# Mutating a minibinder against a polyketide cyclase

Our target was a polyketide cyclase from Streptosporangiaceae, possibly one domain of a larger protein.

Target sequence: MPELSTSVTVAAQPDAVWAFLRDFNGVGDWHPAMPSSVIEEGCEPDEVGAVRRYAMPDGTLLRERLTAFSDDDRRYSYAIVETTLPLREGSGTIAVDTAPPGGGATITWSVSFLCPPEAERHLEDFMRNVVFGTGMVVLGARFQ

The site combined a loop around P32 and A33, a neighbouring patch at M56 to D58, and a helical stretch from R121 to A141. Against it sat a 69-residue minibinder.

Starting binder: MTKKELKEIIEEELWYLGEYFANADEYPDLLNKLYSIIAEFYKEKDLEKAEKLAEEFKKVAEKLKEALQ

The predicted pose of the binder on its target:
């Protein structure tokens, strides 16, 4: 079961970074690989149980439920509830921590999922190089 | 085109790049060039320059797709 994590340390302060990243429905506003999403059923994007839905350019569907949210801890977690991607039981966490002395904040994005063994390396490479790589580059540039 | 529409071009290329994706880290020069263009695109406020960056992104993405085949 792949478990992947990436992080970037930025000069901006943790509360400023979190104020931007706390919007569960806002990933499409900053991530190069993600379209805009909608929150189903009129929920708030910080309401545990809210579902965000993406329709990707290639017709891929992704619906994810917010499973944990904390402004105090500056993190949220989510889980896949429906997708056309060749994976099962996907989840993730975005977290913002105070960086070590000399920096401002560390942004960490962690994911885990189940997939067929033959697809594992391809999906890991895509997650690392496309999803994490482009996402961290944009967040790093934004918060320098 | 608007900045949002230009972002949609980049987004689409990244998803179609994923269909051919294997061992992209074996082509670090191309991959790092894609990252550099994205960083520059997100900071660029001039639409004409942003459009040129999106066009450059497509060209580099195509080279990476060819290398991955």
């Amino acid at each position: 079961m792949p478990e992947l994590s990436t992080s970037v340390t930025v000069a901006a302060q943790p509360d400023a970074v979190w104020a931007f990243l706390r919007d569960f429905n806002g990933v499409g506003d900053w991530h190069p690989a993600m379209p805009s999403s909608v929150i189903e059923e009129g929920c708030e994007p910080d309401e545990v149980g809210a579902v965000r839905r993406y329709a990707m350019p290639d017709g891929t569907l992704l619906r994810e439920r917010l499973t944990a949210f904390s402004d105090d801890d500056r993190r949220y977690s989510y889980a896949i509830v429906e997708t056309t991607l060749p994976l099962r039981e996907g989840s993730g966490t975005i977290a913002v921590d105070t960086a070590p002395p000399g920096g401002g904040a560390t942004i960490t994005w962690s994911v885990s999922f189940l997939c067929p063994p033959e697809a594992e390396r391809h999906l890991e490479d895509f997650m690392r190089n496309v999803v994490f790589g482009t996402g961290m580059v944009v967040l790093g540039a934004r918060f320098q | 085109m608007t900045k949002k529409e230009l972002k949609e071009i980049i987004e689409e290329e990244l998803w179609y790049l994923g269909e051919y994706f294997a061992n992209a880290d074996e082509y670090p020069d191309l991959l790092n060039k894609l990252y550099s263009i994205i960083a520059e695109f997100y900071k660029e406020k001039d639409l004409e320059k942003a459009e040129k960056l999106a066009e450059e992104f497509k060209k580099v993405a195509e080279k990476l797709k060819e290398a991955l085949q």

The binder's first helix lay across the target's P32 and A33, its connecting loop met the target near D125 and N129, and its second helix ran along the target from N129 to A141. All the structures and binding outcomes here were computed, and none was measured. Each mutant was made from the best binder so far, the working design, and compared with it.

## A39Y

We begin on the binder's second helix, where the predicted effect of A39Y on affinity was detrimental. Alanine had only grazed the target's V137 and A141, and tyrosine packed against both. But the binder's K7 lost a backbone hydrogen bond to the target's M34, and its Y42 left the target's W30. Perhaps the ring cost more nearby than it gained locally.

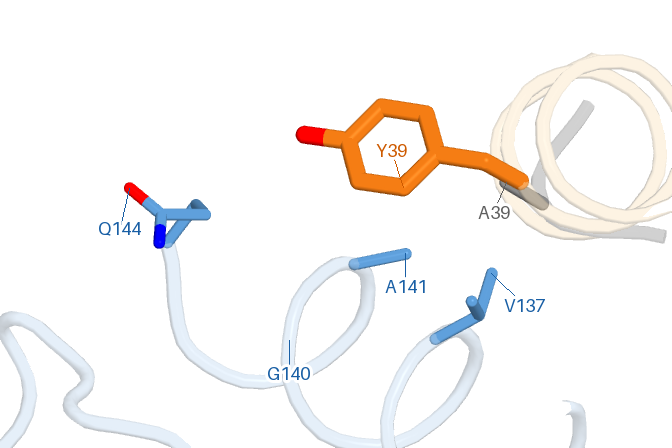
A39Y beside the target's V137, A141 and Q144, with the old side chain gray, the new one orange and target residues blue. The close-ups each come from a single predicted structure, whose polar contacts are dashed; a bond that most other predictions lack is treated as absent in the text.

## E19Q

E19Q, on the first helix, was predicted to be binding-neutral. Glutamate had sat near the target's like-charged D58, whereas neutral glutamine merely brushed the target's H122. Any relief may have been offset as the binder's N23 lost its hydrogen bond to the target's R121. We stayed with the starting design.

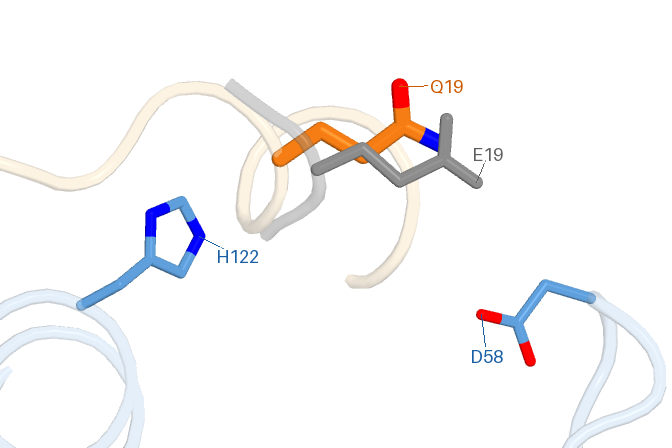
E19Q near the target's D58 and H122.

## E11R

Earlier in that helix, E11R improved predicted affinity for the target. Glutamate had packed on the target's A33 and P35, and arginine extended this to M34 and P57. Its longer side chain plausibly covered more of these loops, enough to outweigh the binder's K7 losing its hydrogen bonds to the target backbone. This became the working design.

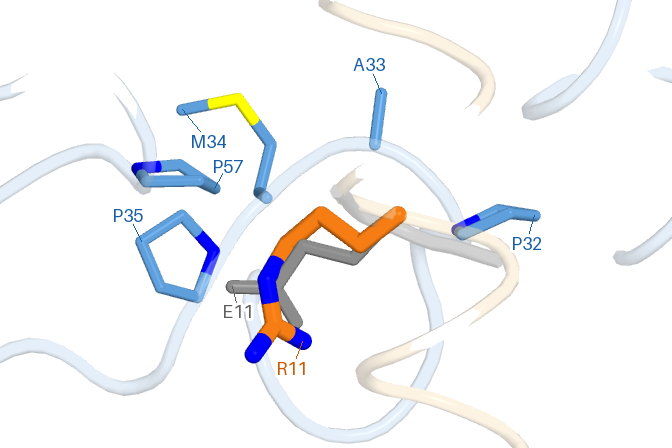
E11R against the target's A33, M34, P35 and P57.

## A39Y with R11 in place

On this new background, A39Y had no expected effect on affinity. Tyrosine again turned a glancing touch into packing on the target's V137 and A141, while the binder's I38 slipped off the target's P32. Extra contact had bought no advantage, so alanine stayed.

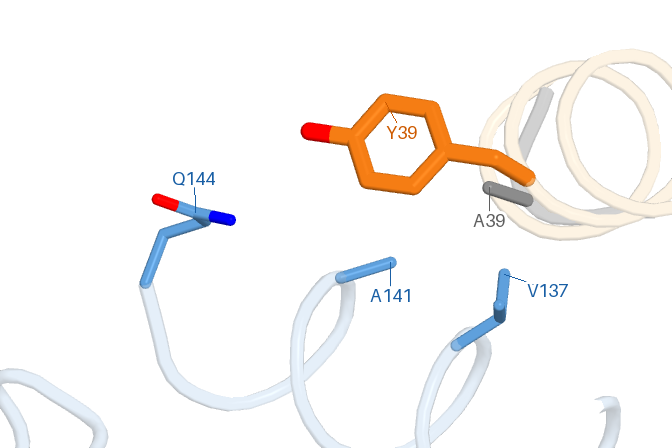
A39Y beside the target's V137, A141 and Q144.

## Y35S

Y35S, on the second helix, was a large predicted loss for binding. Tyrosine had lain across the target's G133, T134 and V137 and hydrogen-bonded to the backbone of N129. Serine scarcely reached V137. Glycine leaves a flat patch on a helix, and the ring had probably served as a lid over G133.

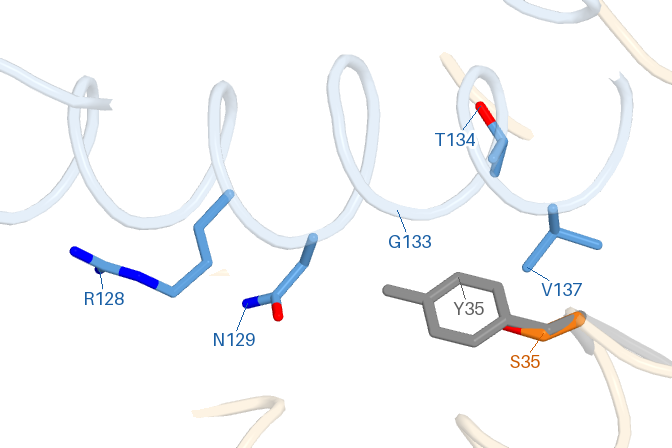
Y35S facing the target's N129, G133, T134 and V137.

## A24S

In the binder's loop, A24S left predicted affinity as it was. Serine made a hydrogen bond to the target's N129, which alanine had only brushed, and the binder's F21 gained a backbone bond to the target's H122. However, the binder's I38 lost the target's P32. Surface hydrogen bonds compete with water, which may explain the lack of benefit. We kept alanine.

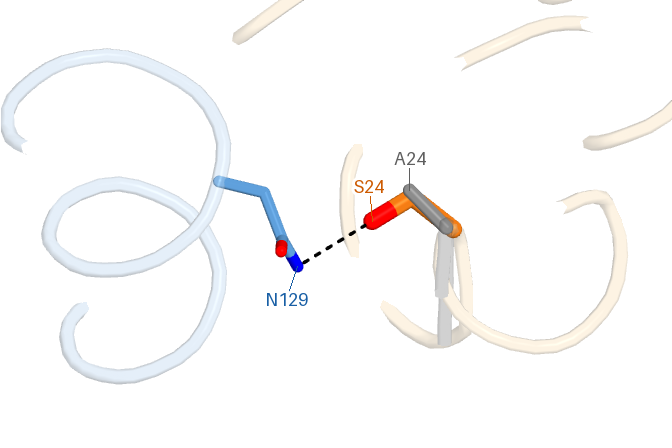
A24S next to the target's N129.

## Y42I

Back on the second helix, the computed effect of Y42I was detrimental. Tyrosine had bridged the target's P32 and V138, while isoleucine held only V138. The binder's L14 also lost the target's V130. Aromatic rings stack well on proline, and the shorter, branched side chain apparently could not span the gap.

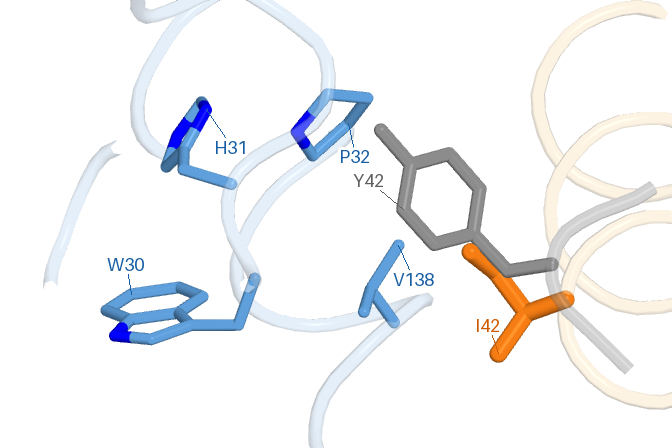
Y42I near the target's P32 and V138.

## E19D and Y35G

Together, E19D and Y35G were a heavy loss for predicted binding. The complex could not be modelled reliably, so there were no new contacts to read. Removing the ring over the target's G133 was the likelier cause, given Y35S, but the shorter acid at binder position 19 was never tested alone.

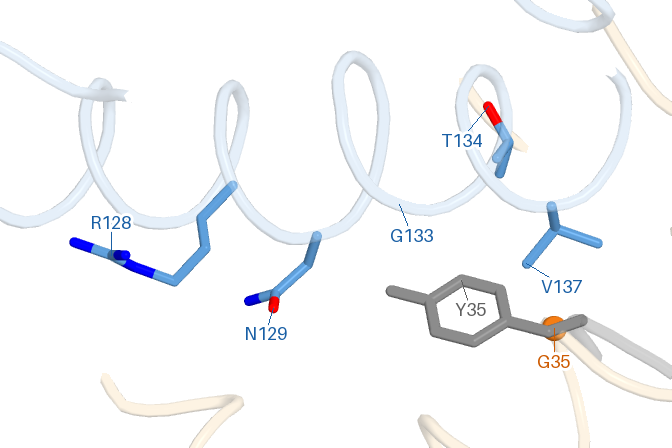
Y35G with the target's N129, G133, T134 and V137.

## Y35F

Y35F left modelled affinity about where it was. Phenylalanine gave up the hydrogen bond to the target's N129 but packed on that residue, along with G133, T134 and V137. Elsewhere, the binder's F21 gained a backbone bond to the target's H122, its E19 neared the target's D58, and its L14 left the target's V130. Set beside serine, this suggested that the ring mattered more than the hydroxyl. Tyrosine remained in the working design.

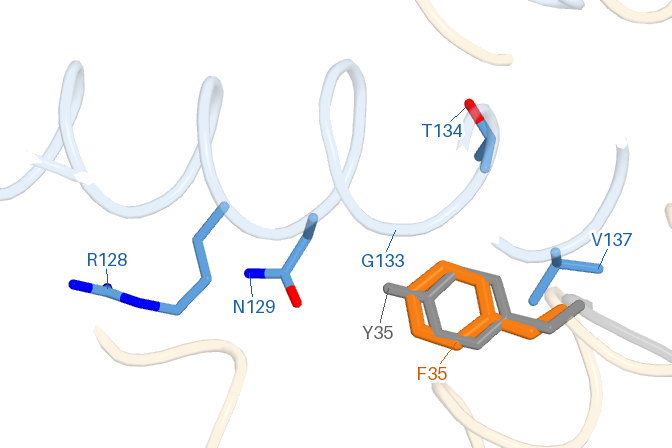
Y35F over the target's N129, G133, T134 and V137.

## Y35D and A39V

The predicted effect of Y35D with A39V was strongly detrimental. Of tyrosine's partners on the target, aspartate retained only V137. Valine packed more closely than alanine on the target's V137 and A141, but the binder's K43 lost A141. A short, charged group seemed a poor cover for this patch, although we could not separate the two mutations.

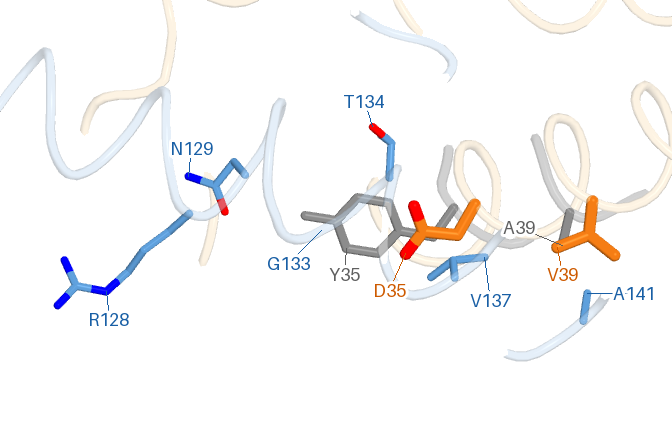
Y35D and A39V along the target's G133, T134, V137 and A141.

## F21A

F21A, in the binder's loop, was a predicted gain for binding. Phenylalanine had packed on the target's N129 and V130, and alanine settled against F126 instead. The contacts alone did not explain the gain, though a smaller side chain may have let the loop sit more comfortably. The working design now carried R11 and A21.

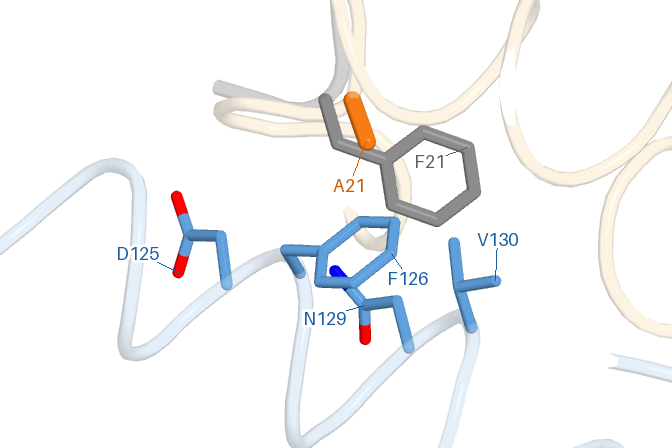
F21A among the target's D125, F126, N129 and V130.

## D25N and A39Y

Pairing D25N with A39Y weakened predicted affinity. Binder position 25 just skimmed the target's N129 either way. Tyrosine packed on the target's V137 and A141 and hydrogen-bonded to Q144, and the binder's R11 picked up the target's P32. Yet the binder's W15 lost the target's F126, and its I38 lost P32. As before, tyrosine here came with lost packing elsewhere, though D25N may have contributed.

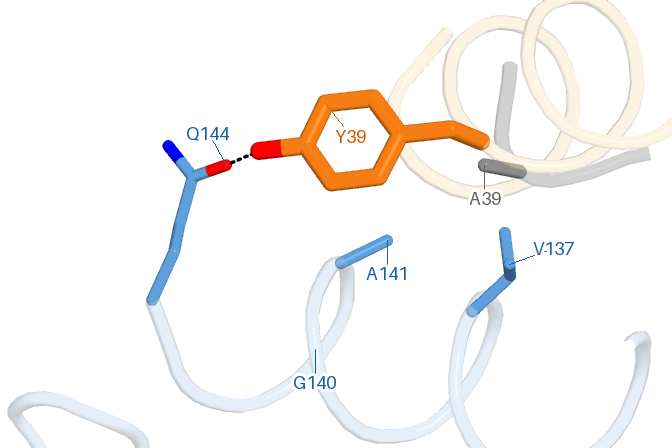
A39Y near the target's V137, A141 and Q144.

## E26R and Y35H

For E26R with Y35H, the expected effect on affinity was detrimental. Binder position 26 had no lasting contact with the target before or after. Histidine preserved tyrosine's hydrogen bond to the target's N129 and its packing on G133, T134 and V137, so the contacts offered no explanation. The smaller, more polar ring or the charge reversal could have been responsible.

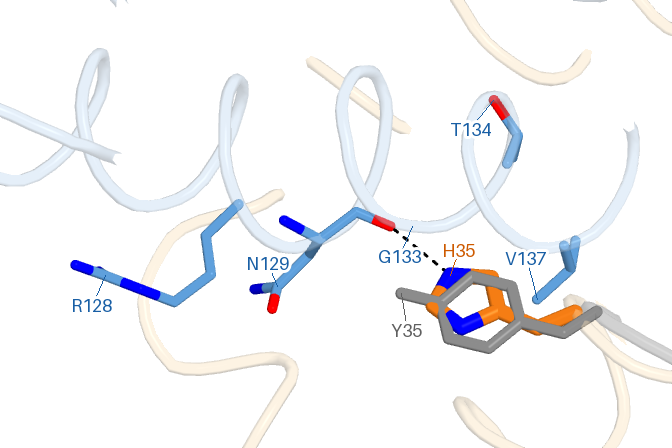
Y35H over the target's N129, G133, T134 and V137.

## E19Q and A24M

E19Q with A24M was a gain for modelled binding. Glutamine, like glutamate, only grazed the target's H122. Methionine kept alanine's packing on the target's N129 and reached V130, the pair once covered by the binder's F21. The binder's W15 also gained the target's D58. Flexible, nonpolar methionine was a plausible source of the gain, since E19Q had been neutral earlier, but A24M was never tested alone. Both joined the working design.

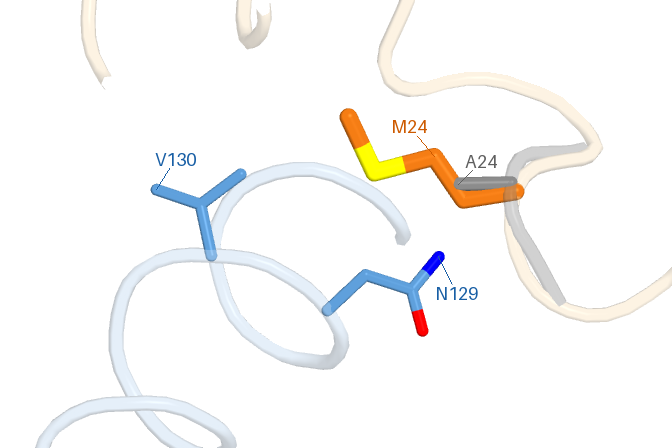
A24M against the target's N129 and V130.

## G18Q

On the first helix, G18Q lowered predicted affinity for the target. Glutamine kept glycine's backbone hydrogen bond to the target's H122 and added packing on F126. Nothing in those contacts accounted for the decline, although a polar side chain may have been unwelcome where the backbone came so close. Glycine stayed.

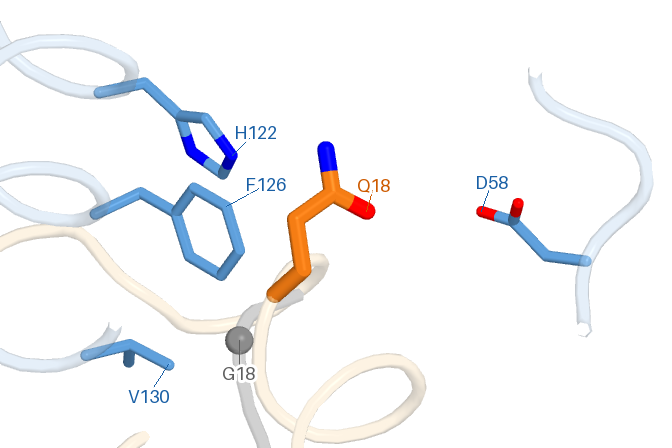
G18Q near the target's H122 and F126.

## W15L

From W15L, no real change in affinity was expected. Tryptophan had hydrogen-bonded to the backbone of the target's A33 and packed on M56, D58 and F126, while leucine kept only F126. The binder's R11, G18 and N23 also lost hydrogen bonds. In return, its A21 bonded to the backbone of the target's N129 and its Y42 reached the target's W30, which may have compensated. We retained tryptophan.

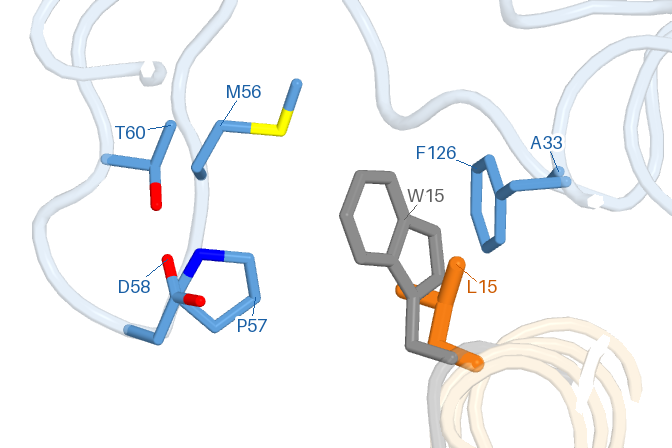
W15L among the target's A33, M56, D58 and F126.

## N23L and Y35E

N23L with Y35E was a predicted loss for binding. Leucine abandoned asparagine's hydrogen bonds to the target's R121 and D125. Glutamate packed on the target's G133 and V137 but lost tyrosine's hold on N129 and T134. The binder's D25 gained a salt bridge to the target's R128 while approaching the like-charged D125, and other contacts shifted too. Either mutation could have done the damage.

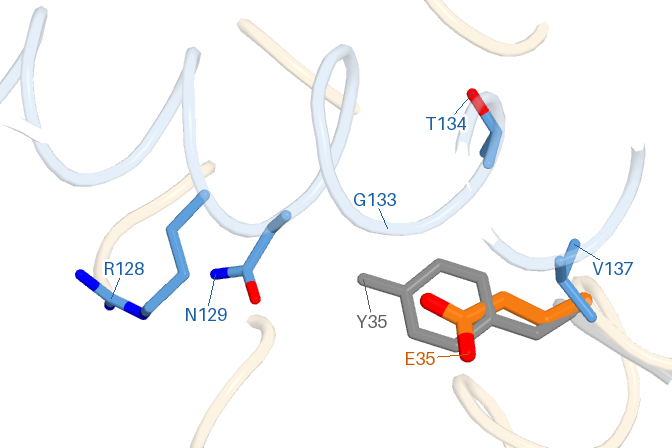
Y35E facing the target's N129, G133, T134 and V137.

## L14R and Y35W

L14R with Y35W sharply weakened predicted affinity, and no trustworthy arrangement of the complex emerged. Leucine had nestled among the target's P32, A33, V130 and T134, an unpromising place for a charge. Tryptophan might also have been too bulky over the target's G133. We could not tell which mattered more.

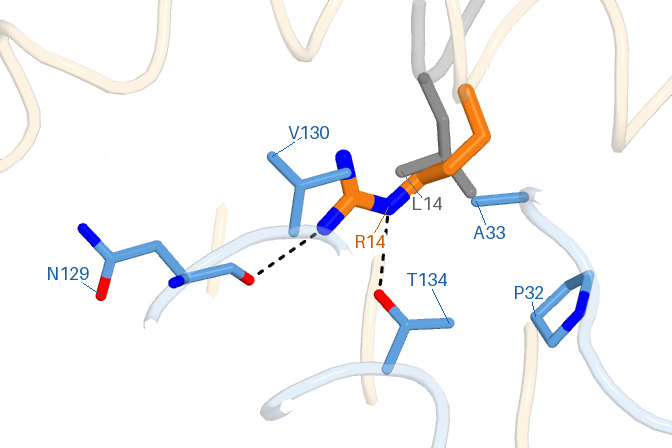
L14R with the target's P32, A33, V130 and T134.

## The resulting design

The best design overall carried E11R, E19Q, F21A and A24M. It was predicted to bind far better than the start, with a confidently modelled interface.

Final binder: MTKKELKEIIREELWYLGQYAANMDEYPDLLNKLYSIIAEFYKEKDLEKAEKLAEEFKKVAEKLKEALQ

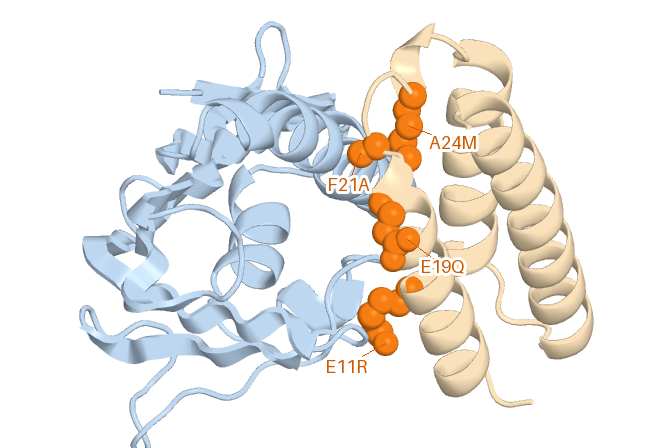
The final complex, with the target pale blue, the binder pale orange and the side chains that differ from the start as orange spheres.

## What this target wants

So what did the predictions favor? Above all, they favored tyrosine or phenylalanine at binder position 35, lying across the target's G133, T134 and V137. Serine was far worse, and every paired mutant with another residue there also fell back. Binder position 42 preferred tyrosine to isoleucine for bridging the target's P32 and V138. The binder's L14 and I38 supplied nonpolar packing on the target's P32 and T134, although neither was tested alone.

On the first helix, the predictions favored long arginine at position 11 and glycine over glutamine at 18, and accepted tryptophan or leucine at 15. In the binder's loop, they favored small alanine at 21, then methionine at 24 together with glutamine at 19. The best design also kept N23, hydrogen-bonded to the target's R121 and D125.

They argued against small or acidic residues at binder position 35, against tyrosine at 39, which never helped, and more tentatively against a charge at 14. Added contacts alone were a poor guide to predicted binding, and what a side chain covered had to be weighed against what it disturbed.